# Fitting an antibody Fv to a DUF1801 protein

The target was a DUF1801 domain-containing protein from Microbacteriaceae.

Target sequence: MSRGLAATTPEEYLAAAPADQALALRTVLGRLLDALPGAQTVISYGIIVVRVDGRAFVGLSAARTHCSLHLMSTVAAASLAEVLPEGRLVGATVHFSADAPLGPATVRTIVEARRHVLD

Starting antibody Fv, numbered sequentially along each chain: VH: QVQLVQSGAEVKKPGSSVKVSCKASGGSVSKEANSWVRQAPGQGLEWMGWIVLLLGRDNYAQKFQGRVIITADESSNTAYMELNSLKSEDTAVYYCAKEEEDESASEEVTDYYYLDIWGQGTMVTVSS VL: DIVLTQTPLSLPVSLGDQASISCRSSQSLVYSDGETFFHWYLQKPGQSPKLLIYKVSNRASGVPDRFSGSGSGTDFTLKISRVEAEDLGVYFCSQTDGAGRTTFGAGTKLELK

Modelled complex:
């Protein structure tokens, strides 16, 4: 999906994704934006990227068989390794299925881990 | 100071392959895009592709899709560009390049795509 | 693909002159967050390219203030207020799209008359 396809906005990206993955990604994106007032979303690296204060914070993508939340930080990945309540951490990416979007508590945990790196 | 040091010049025959290495020091190959740009003699710059290990993502210019493979090895802190099925028009200087790490965000991916740190270039000559 | 057209391709100058180089994009480079990933590079003879200006108008580290970048949307300009010998070489504009695909202009050779 995200290997340089023509999406130039998050809305175009989601419209091109499989419907179930698009719904899950919209759900998680909404939860991220609720936790990050003033954050913006863009397409960067061919995926949805949430920016905080002009800096890349996390990414979201539709993979072939799952959705991904990219932490975009080795420090955040290390801090989440033993405490992540949902999803499966692979490197610095949290995998989740379209039928199990990351819940609000999990998103808050991820946001806290990423905010700590910024400090 | 981040530095990128590339492998030495190569002379290749048409139909063969070349693999150019790019070793980083003072920085990491895993966080920013490891980009490759080439310049044929007397010509301009041509972007070939990149890899971002931390994101598990790569991207290639359509012209090179299917012929180029860009990889990186975190343990040796080295990126590689392999170009297959070489032709005489592939004769060029090949550069690796990356964005310099922001010290305040040194463990994070950046996404501004400017290429601040360049390797010295590797001349690849393809001749019969 | 986005095409960048530089003008002029060759710019003869005397030392101390002002110089101005234009780069035009085939489509707007403004992202939804207002950012523009447009950059200028200088390649001196026998050297690797060097970043000069990033994100339209920001000078890279160590770049003198006689260099300035400006523009928006599709039209961008690099200006040198007083050309010095170390400024001679080929200037390239560059853009990167949301997929991470980069294109370069063809280059402008700044050379002595």
């Amino acid at each position: 999906m995200s290997r340089g396809l023509a999406a130039t906005t998050p809305e175009e990206y989601l419209a091109a994704a499989p419907a179930d993955q698009a719904l899950a990604l919209r759900t998680v994106l909404g939860r991220l934006l609720d936790a990050l007032p003033g954050a913006q979303t863009v397409i960067s690296y061919g995926i949805i990227v949430v920016r905080v204060d002009g800096r890349a914070f996390v990414g979201l993508s539709a993979a072939r068989t799952h959705c991904s939340l990219h932490l975009m930080s080795t420090v955040a990945a290390a801090s989440l390794a033993e405490v992540l309540p949902e999803g499966r951490l692979v490197g610095a990416t949290v995998h989740f299925s379209a039928d199990a979007p990351l819940g609000p508590a999990t998103v808050r945990t991820i946001v806290e881990a990423r905010r700590h790196v910024l400090d | 100071q981040v530095q990128l040091v590339q492998s030495g010049a190569e002379v290749k025959k048409p139909g063969s392959s070349v693999k150019v290495s790019c070793k980083a020091s003072g920085g990491s190959v895993s966080k920013e895009a490891n980009s490759w740009v080439r310049q044929a003699p007397g010509q301009g710059l041509e972007w070939m592709g990149w890899i971002v290990l931390l994101l598990g993502r790569d991207n290639y210019a359509q012209k090179f899709q299917g012929r180029v493979i860009i990889t990186a090895d975190e343990s040796s802190n080295t990126a590689y560009m392999e170009l297959n099925s070489l032709k005489s028009e592939d004769t060029a200087v090949y550069y690796c390049a990356k964005e310099e790490e922001d010290e305040s965000a040194s463990e994070e991916v950046t996404d501004y795509y400017y290429l601040d740190i360049w390797g010295q270039g590797t001349m690849v000559t393809v001749s019969s | 693909d986005i095409v960048l057209t530089q003008t002029p391709l060759s710019l003869p100058v005397s030392l101390g002159d002002q110089a101005s180089i234009s780069c035009r994009s085939s489509q707007s480079l403004v992202y939804s967050d207002g950012e523009t990933f447009f950059h200028w590079y200088l390649q001196k003879p026998g050297q690797s390219p060097k970043l000069l200006i990033y994100k339209v108008s920001n000078r890279a580290s160590g770049v003198p203030d006689r260099f300035s970048g400006s523009g928006s949307g599709t039209d961008f300009t690099l200006k040198i207020s007083r050309v010095e010998a170390e400024d001679l070489g080929v200037y390239f504009c560059s853009q990167t799209d949301g997929a991470g695909r980069t294109t370069f202009g063809a280059g402008t050779k700044l050379e002595l008359k």

Every structure and every effect on binding described here came from computation, not from experiment.

## The VH loop CDR-H3

The first mutant carried VH E107G. The original glutamate hydrogen-bonded to target Thr74 through both side chain and backbone, and rested against target Val75. Scoring the change suggested essentially unchanged binding, so the starting design remained the template, the best design so far. Glycine kept only the backbone bond, which implied that the side chain had added little.

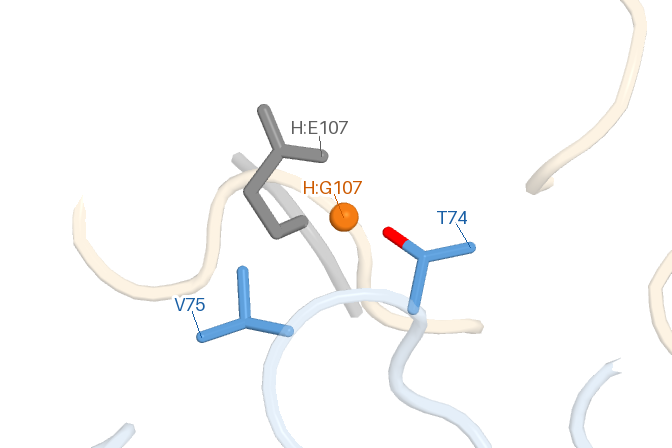
VH E107G beside target Thr74 and Val75, with the old side chain in gray, the new one in orange and target residues in blue. Throughout, dashed lines are the polar contacts of just the one model drawn; the text follows the consensus of the predictions, so the two can differ.

VH V109F replaced a valine that touched target Tyr45 and Met72 and shared a backbone hydrogen bond with the latter. Relative to the template, it strengthened the predicted association and was carried forward.

Phenylalanine retained both neighbors and also reached target Ala56, although the backbone bond disappeared. Nearby, VH Ala33 met target Tyr45 and VH Leu55 met target Ile47, while VH Leu54 left target Thr74 and VH Thr110 lost its backbone bond to target Tyr45. The larger ring probably filled this hydrophobic patch well enough to outweigh the losses.

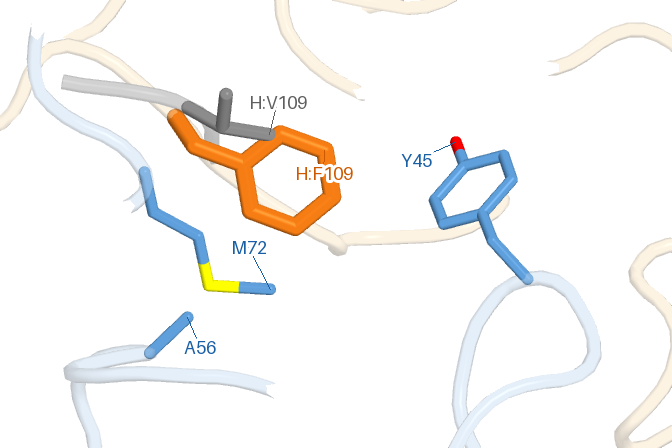
VH V109F with target Tyr45, Ala56 and Met72.

VH D111F removed an aspartate that formed a salt bridge with target Arg51, hydrogen-bonded to target Ser44 and lay against target Tyr45. This mutant was predicted to be less able to bind and was dropped. The new ring contacted target Ser44, Tyr45, Ala56 and Met72, while VH Phe109 lost touch with that tyrosine. Extra nonpolar surface apparently could not replace the charge pairing and hydrogen bond, and the two phenylalanines may have competed for one patch.

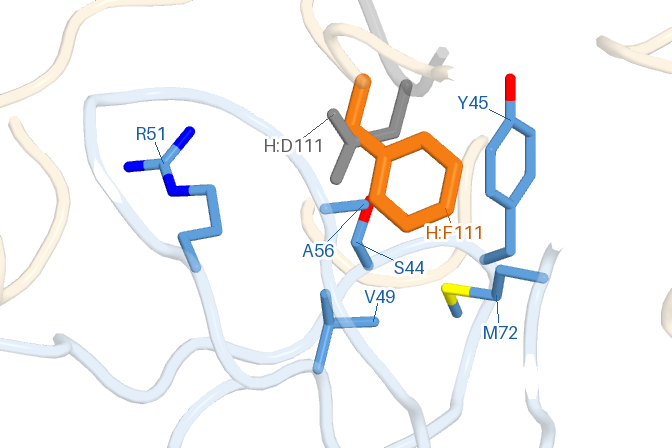
VH D111F among target Ser44, Tyr45, Arg51, Ala56 and Met72.

## Around target Tyr45

VH A33Y enlarged a CDR-H1 alanine that sat against target Tyr45. It likely made the Fv a looser binder, according to the prediction, and the template kept alanine. The tyrosine found no additional partner, and VH Asp111 no longer nestled against target Ser44, perhaps because the added bulk crowded the site.

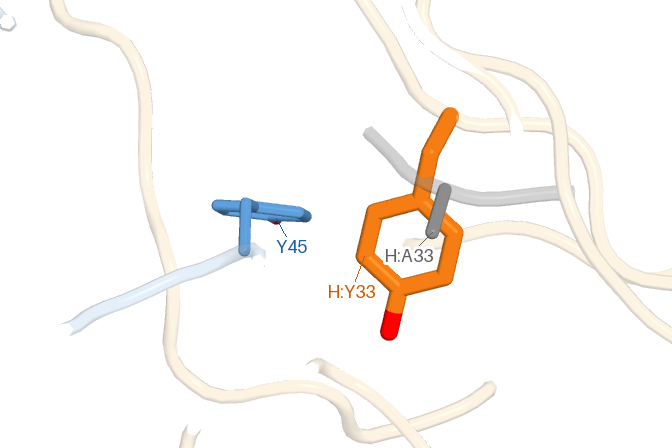
VH A33Y next to target Tyr45.

VH V52F/Y113K altered two neighbors of target Tyr45. The CDR-H2 valine touched it, while the CDR-H3 tyrosine pressed against it and hydrogen-bonded to its backbone and to target Ser44. Scoring the pair suggested better binding, and this mutant became the template.

VH Phe52 lay against target Tyr45, VH Lys113 had no lasting contact at this stage, and VH Asp111 drew away from that tyrosine. Contact between aromatic rings was a plausible source of the gain, but neither change was tested alone.

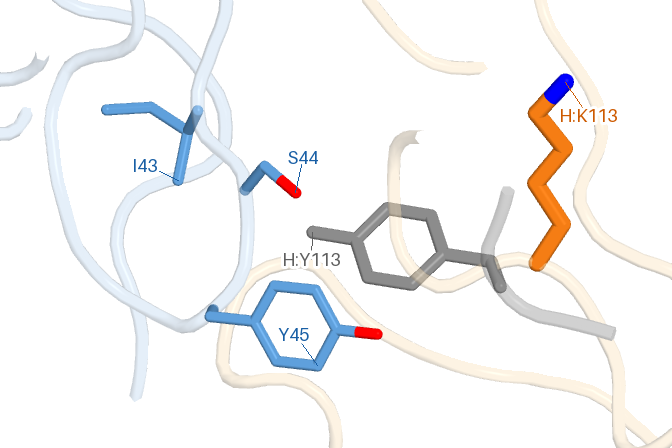
VH Y113K with target Ile43, Ser44 and Tyr45.

VL A99G trimmed a CDR-L3 alanine that only grazed target Ala6, Tyr45 and Gly46. It did not appreciably alter the computed association and was left out. Glycine stayed just as peripheral, brushing target Leu5, Tyr45 and Gly46, so the methyl group seemed dispensable.

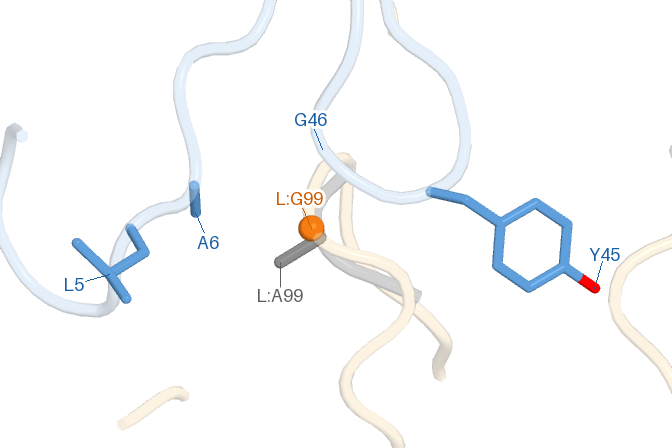
VL A99G near target Leu5, Ala6, Tyr45 and Gly46.

## VH contacts from target Tyr45 to Val75

VH F109L exchanged the ring that spanned target Tyr45, Ala56 and Met72 for a branched side chain. The mutant was expected to be less able to bind, so phenylalanine stayed. Leucine reached only target Met72. Hydrophobic character alone was apparently insufficient without the ring's reach and flat face.

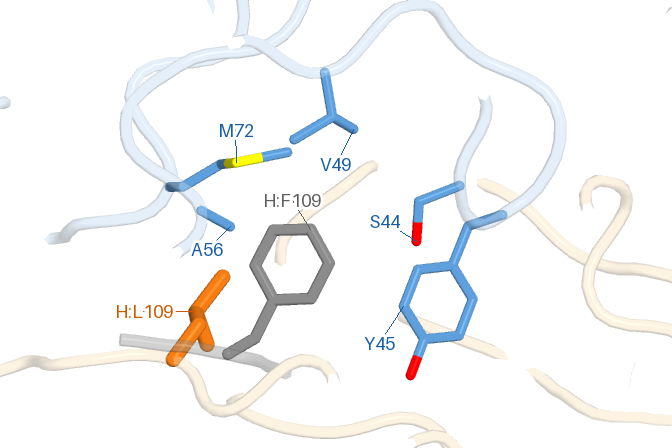
VH F109L with target Tyr45, Ala56 and Met72.

VH F52M/E107D replaced the phenylalanine on target Tyr45 and shortened a glutamate that by now leaned on target Val117. The prediction pointed to a looser binder, and neither change was kept.

Methionine still touched target Tyr45, now joined by VH Lys113, and the aspartate hydrogen-bonded to the backbone of target Thr74 and Val75. Because VH position 107 had earlier tolerated glycine, losing the aromatic ring was the likelier cause, though a cost from aspartate could not be excluded.

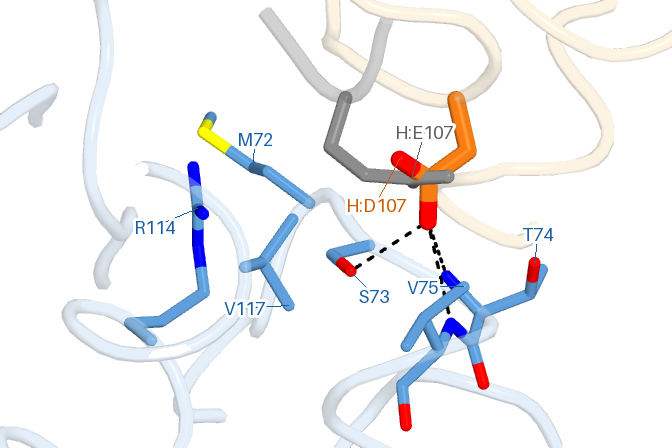
VH E107D near target Thr74, Val75, Arg114 and Val117.

## The VL loops

VL G100R put a long, charged side chain in place of a CDR-L3 glycine that skimmed target Tyr45. Scoring it suggested poorer binding, and it was discarded. Arginine lay against that tyrosine and hydrogen-bonded to it, but the Fv shifted on the target. VL Tyr31 gained contact with target Thr8, whereas VH Phe109 came away from target Tyr45, Ala56 and Met72. Making room for arginine probably cost more than its new contacts returned.

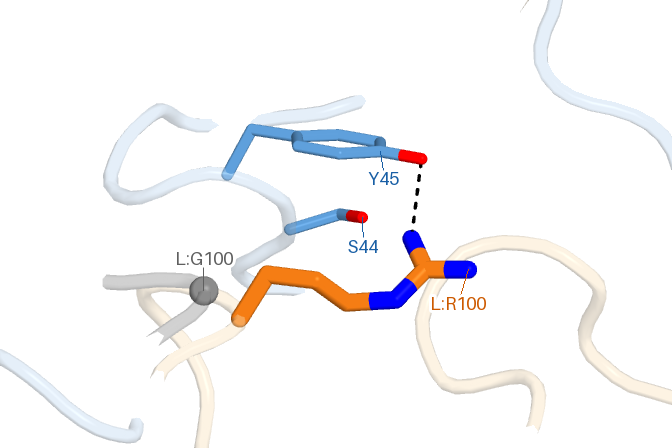
VL G100R beside target Ser44 and Tyr45.

VL Y31W enlarged a CDR-L1 tyrosine that made only glancing contact with target Ile43. The modelled association stayed about the same, and the template was retained. Tryptophan settled against target Thr8 and Ile43, and VH Lys113 touched target Tyr45. The contacts did not explain why these additions brought no gain.

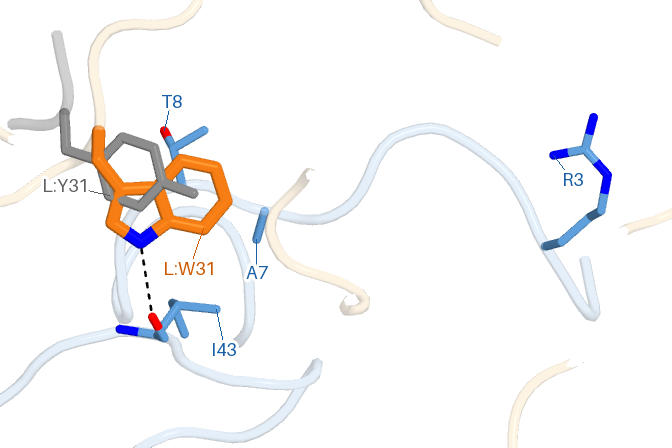
VL Y31W with target Arg3, Ala7, Thr8 and Ile43.

VL G98H added a side chain to a CDR-L3 glycine whose backbone hydrogen-bonded to the backbone of target Tyr45 and Gly46. This mutant was predicted to be better able to bind and became the template. Histidine preserved those bonds while reaching target Thr8 and Ile43, and VH Lys113 again met target Tyr45. VL Trp31 had reached the same surface without benefit, so the advantage may have come from covering it from a position already anchored by backbone bonds.

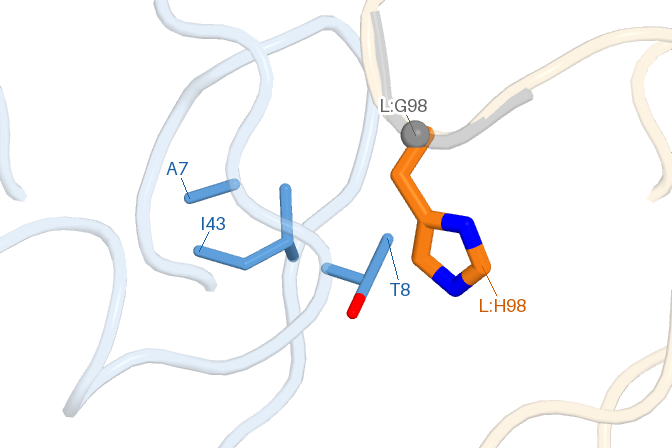
VL G98H with target Ala7, Thr8 and Ile43.

## The VH loops CDR-H2 and CDR-H3

VH R57M/F109V replaced a CDR-H2 arginine resting on target Ile47 and restored valine in place of the ring on target Tyr45, Ala56 and Met72. The Fv was computed to be neither clearly tighter nor looser, and the pair was not adopted.

Valine touched only target Met72. Methionine held target Ile47 and reached target Ser2 and Arg3, while VH Ile51, Gly56 and Asp58 also engaged the target's N-terminus. VH Leu55 left target Ile47, and VH Asp111 lost its hydrogen bond to target Ser44. The N-terminal contacts may have offset the loss of the ring, but VH R57M was never tested alone.

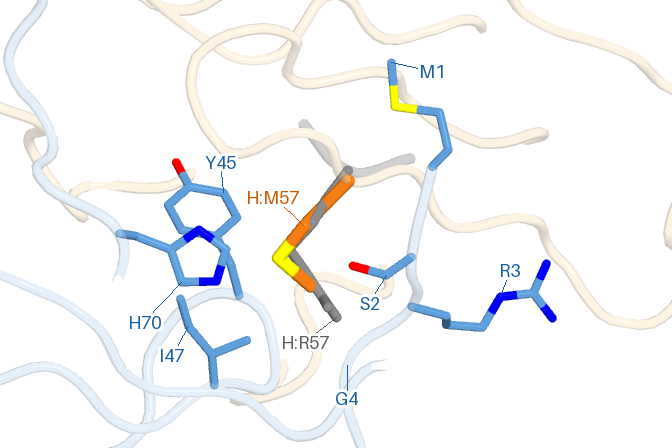
VH R57M near target Met1, Ser2, Arg3 and Ile47.

VH L55D/S106F changed a CDR-H2 leucine tucked against target Ile47, His70 and Met72, with its backbone bonded to the histidine, along with a CDR-H3 serine that had no stable target partner. The pair greatly weakened the predicted association and was rejected.

Aspartate held only target His70, hydrogen-bonding to it, and the phenylalanine found no regular partner. VH Leu54 also left target Ser73, and VH Asp111 lost its bond to target Ser44. Placing a charge against a largely nonpolar surface probably did the damage, although the two changes were not separated.

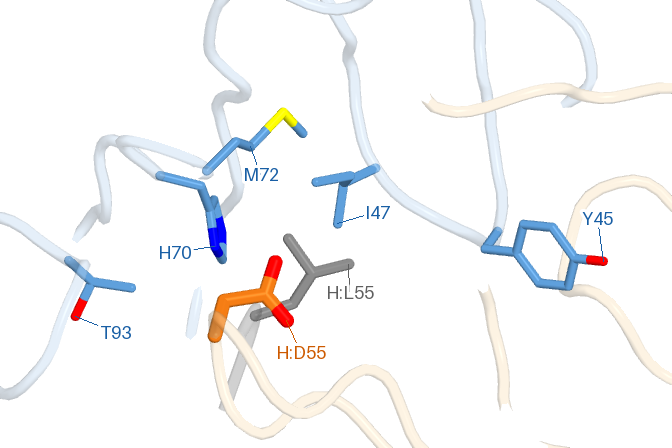
VH L55D among target Tyr45, Ile47, His70, Met72 and Thr93.

VH Y114N replaced a CDR-H3 tyrosine with no persistent contact to the target. The mutant was expected to be about as able to bind as the template, which stayed in place. Asparagine also stood clear of the target, probably explaining the indifference.

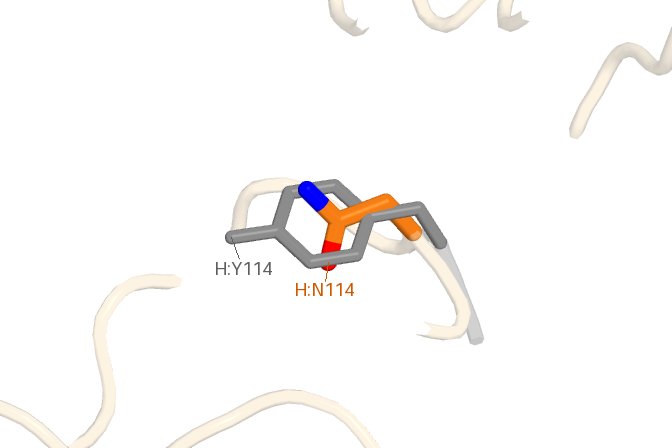
VH Y114N, with no target residue close enough to be drawn.

## What this target wants

The best design combined VH V52F/V109F/Y113K with VL G98H. It was predicted to bind far better than the starting Fv, and its interface was modelled with confidence.

Final design: VH: QVQLVQSGAEVKKPGSSVKVSCKASGGSVSKEANSWVRQAPGQGLEWMGWIFLLLGRDNYAQKFQGRVIITADESSNTAYMELNSLKSEDTAVYYCAKEEEDESASEEFTDYKYLDIWGQGTMVTVSS VL: DIVLTQTPLSLPVSLGDQASISCRSSQSLVYSDGETFFHWYLQKPGQSPKLLIYKVSNRASGVPDRFSGSGSGTDFTLKISRVEAEDLGVYFCSQTDHAGRTTFGAGTKLELK

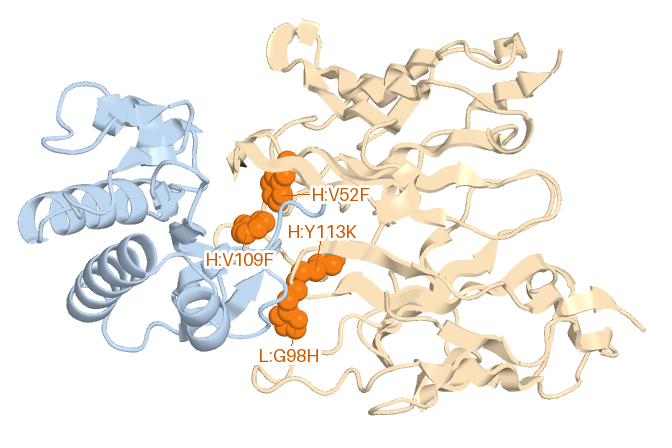
The whole final complex, with the target in pale blue, the binder in pale orange and side chains that differ from the start as orange spheres.

The predictions favored surrounding target Tyr45 with aromatic side chains, namely VH Trp50, Phe52 and Phe109, while keeping VH Ala33 small. The evidence was clearest for VH Phe109, which also covered target Ala56 and Met72. Beside it, the patch of target Ile47, His70 and Met72 appeared to suit a nonpolar residue such as VH Leu55.

Among polar contacts, the predictions favored an acidic VH Asp111 facing target Arg51 and Ser44. VH Lys113 also hydrogen-bonded to that serine in the final model, though its own contribution was never isolated. VL His98 offered a favored combination of backbone bonds to target Tyr45 and Gly46 with side-chain contact to target Thr8 and Ile43.

The predictions argued against bulky replacements at VH 33 and VL 100, an aliphatic substitute for the ring at VH 109, a ring in place of the acid at VH 111 and, probably, a negative charge at VH 55. Gaining new contacts was often not enough to improve predicted binding, especially when they disturbed the existing fit around target Tyr45 and Met72.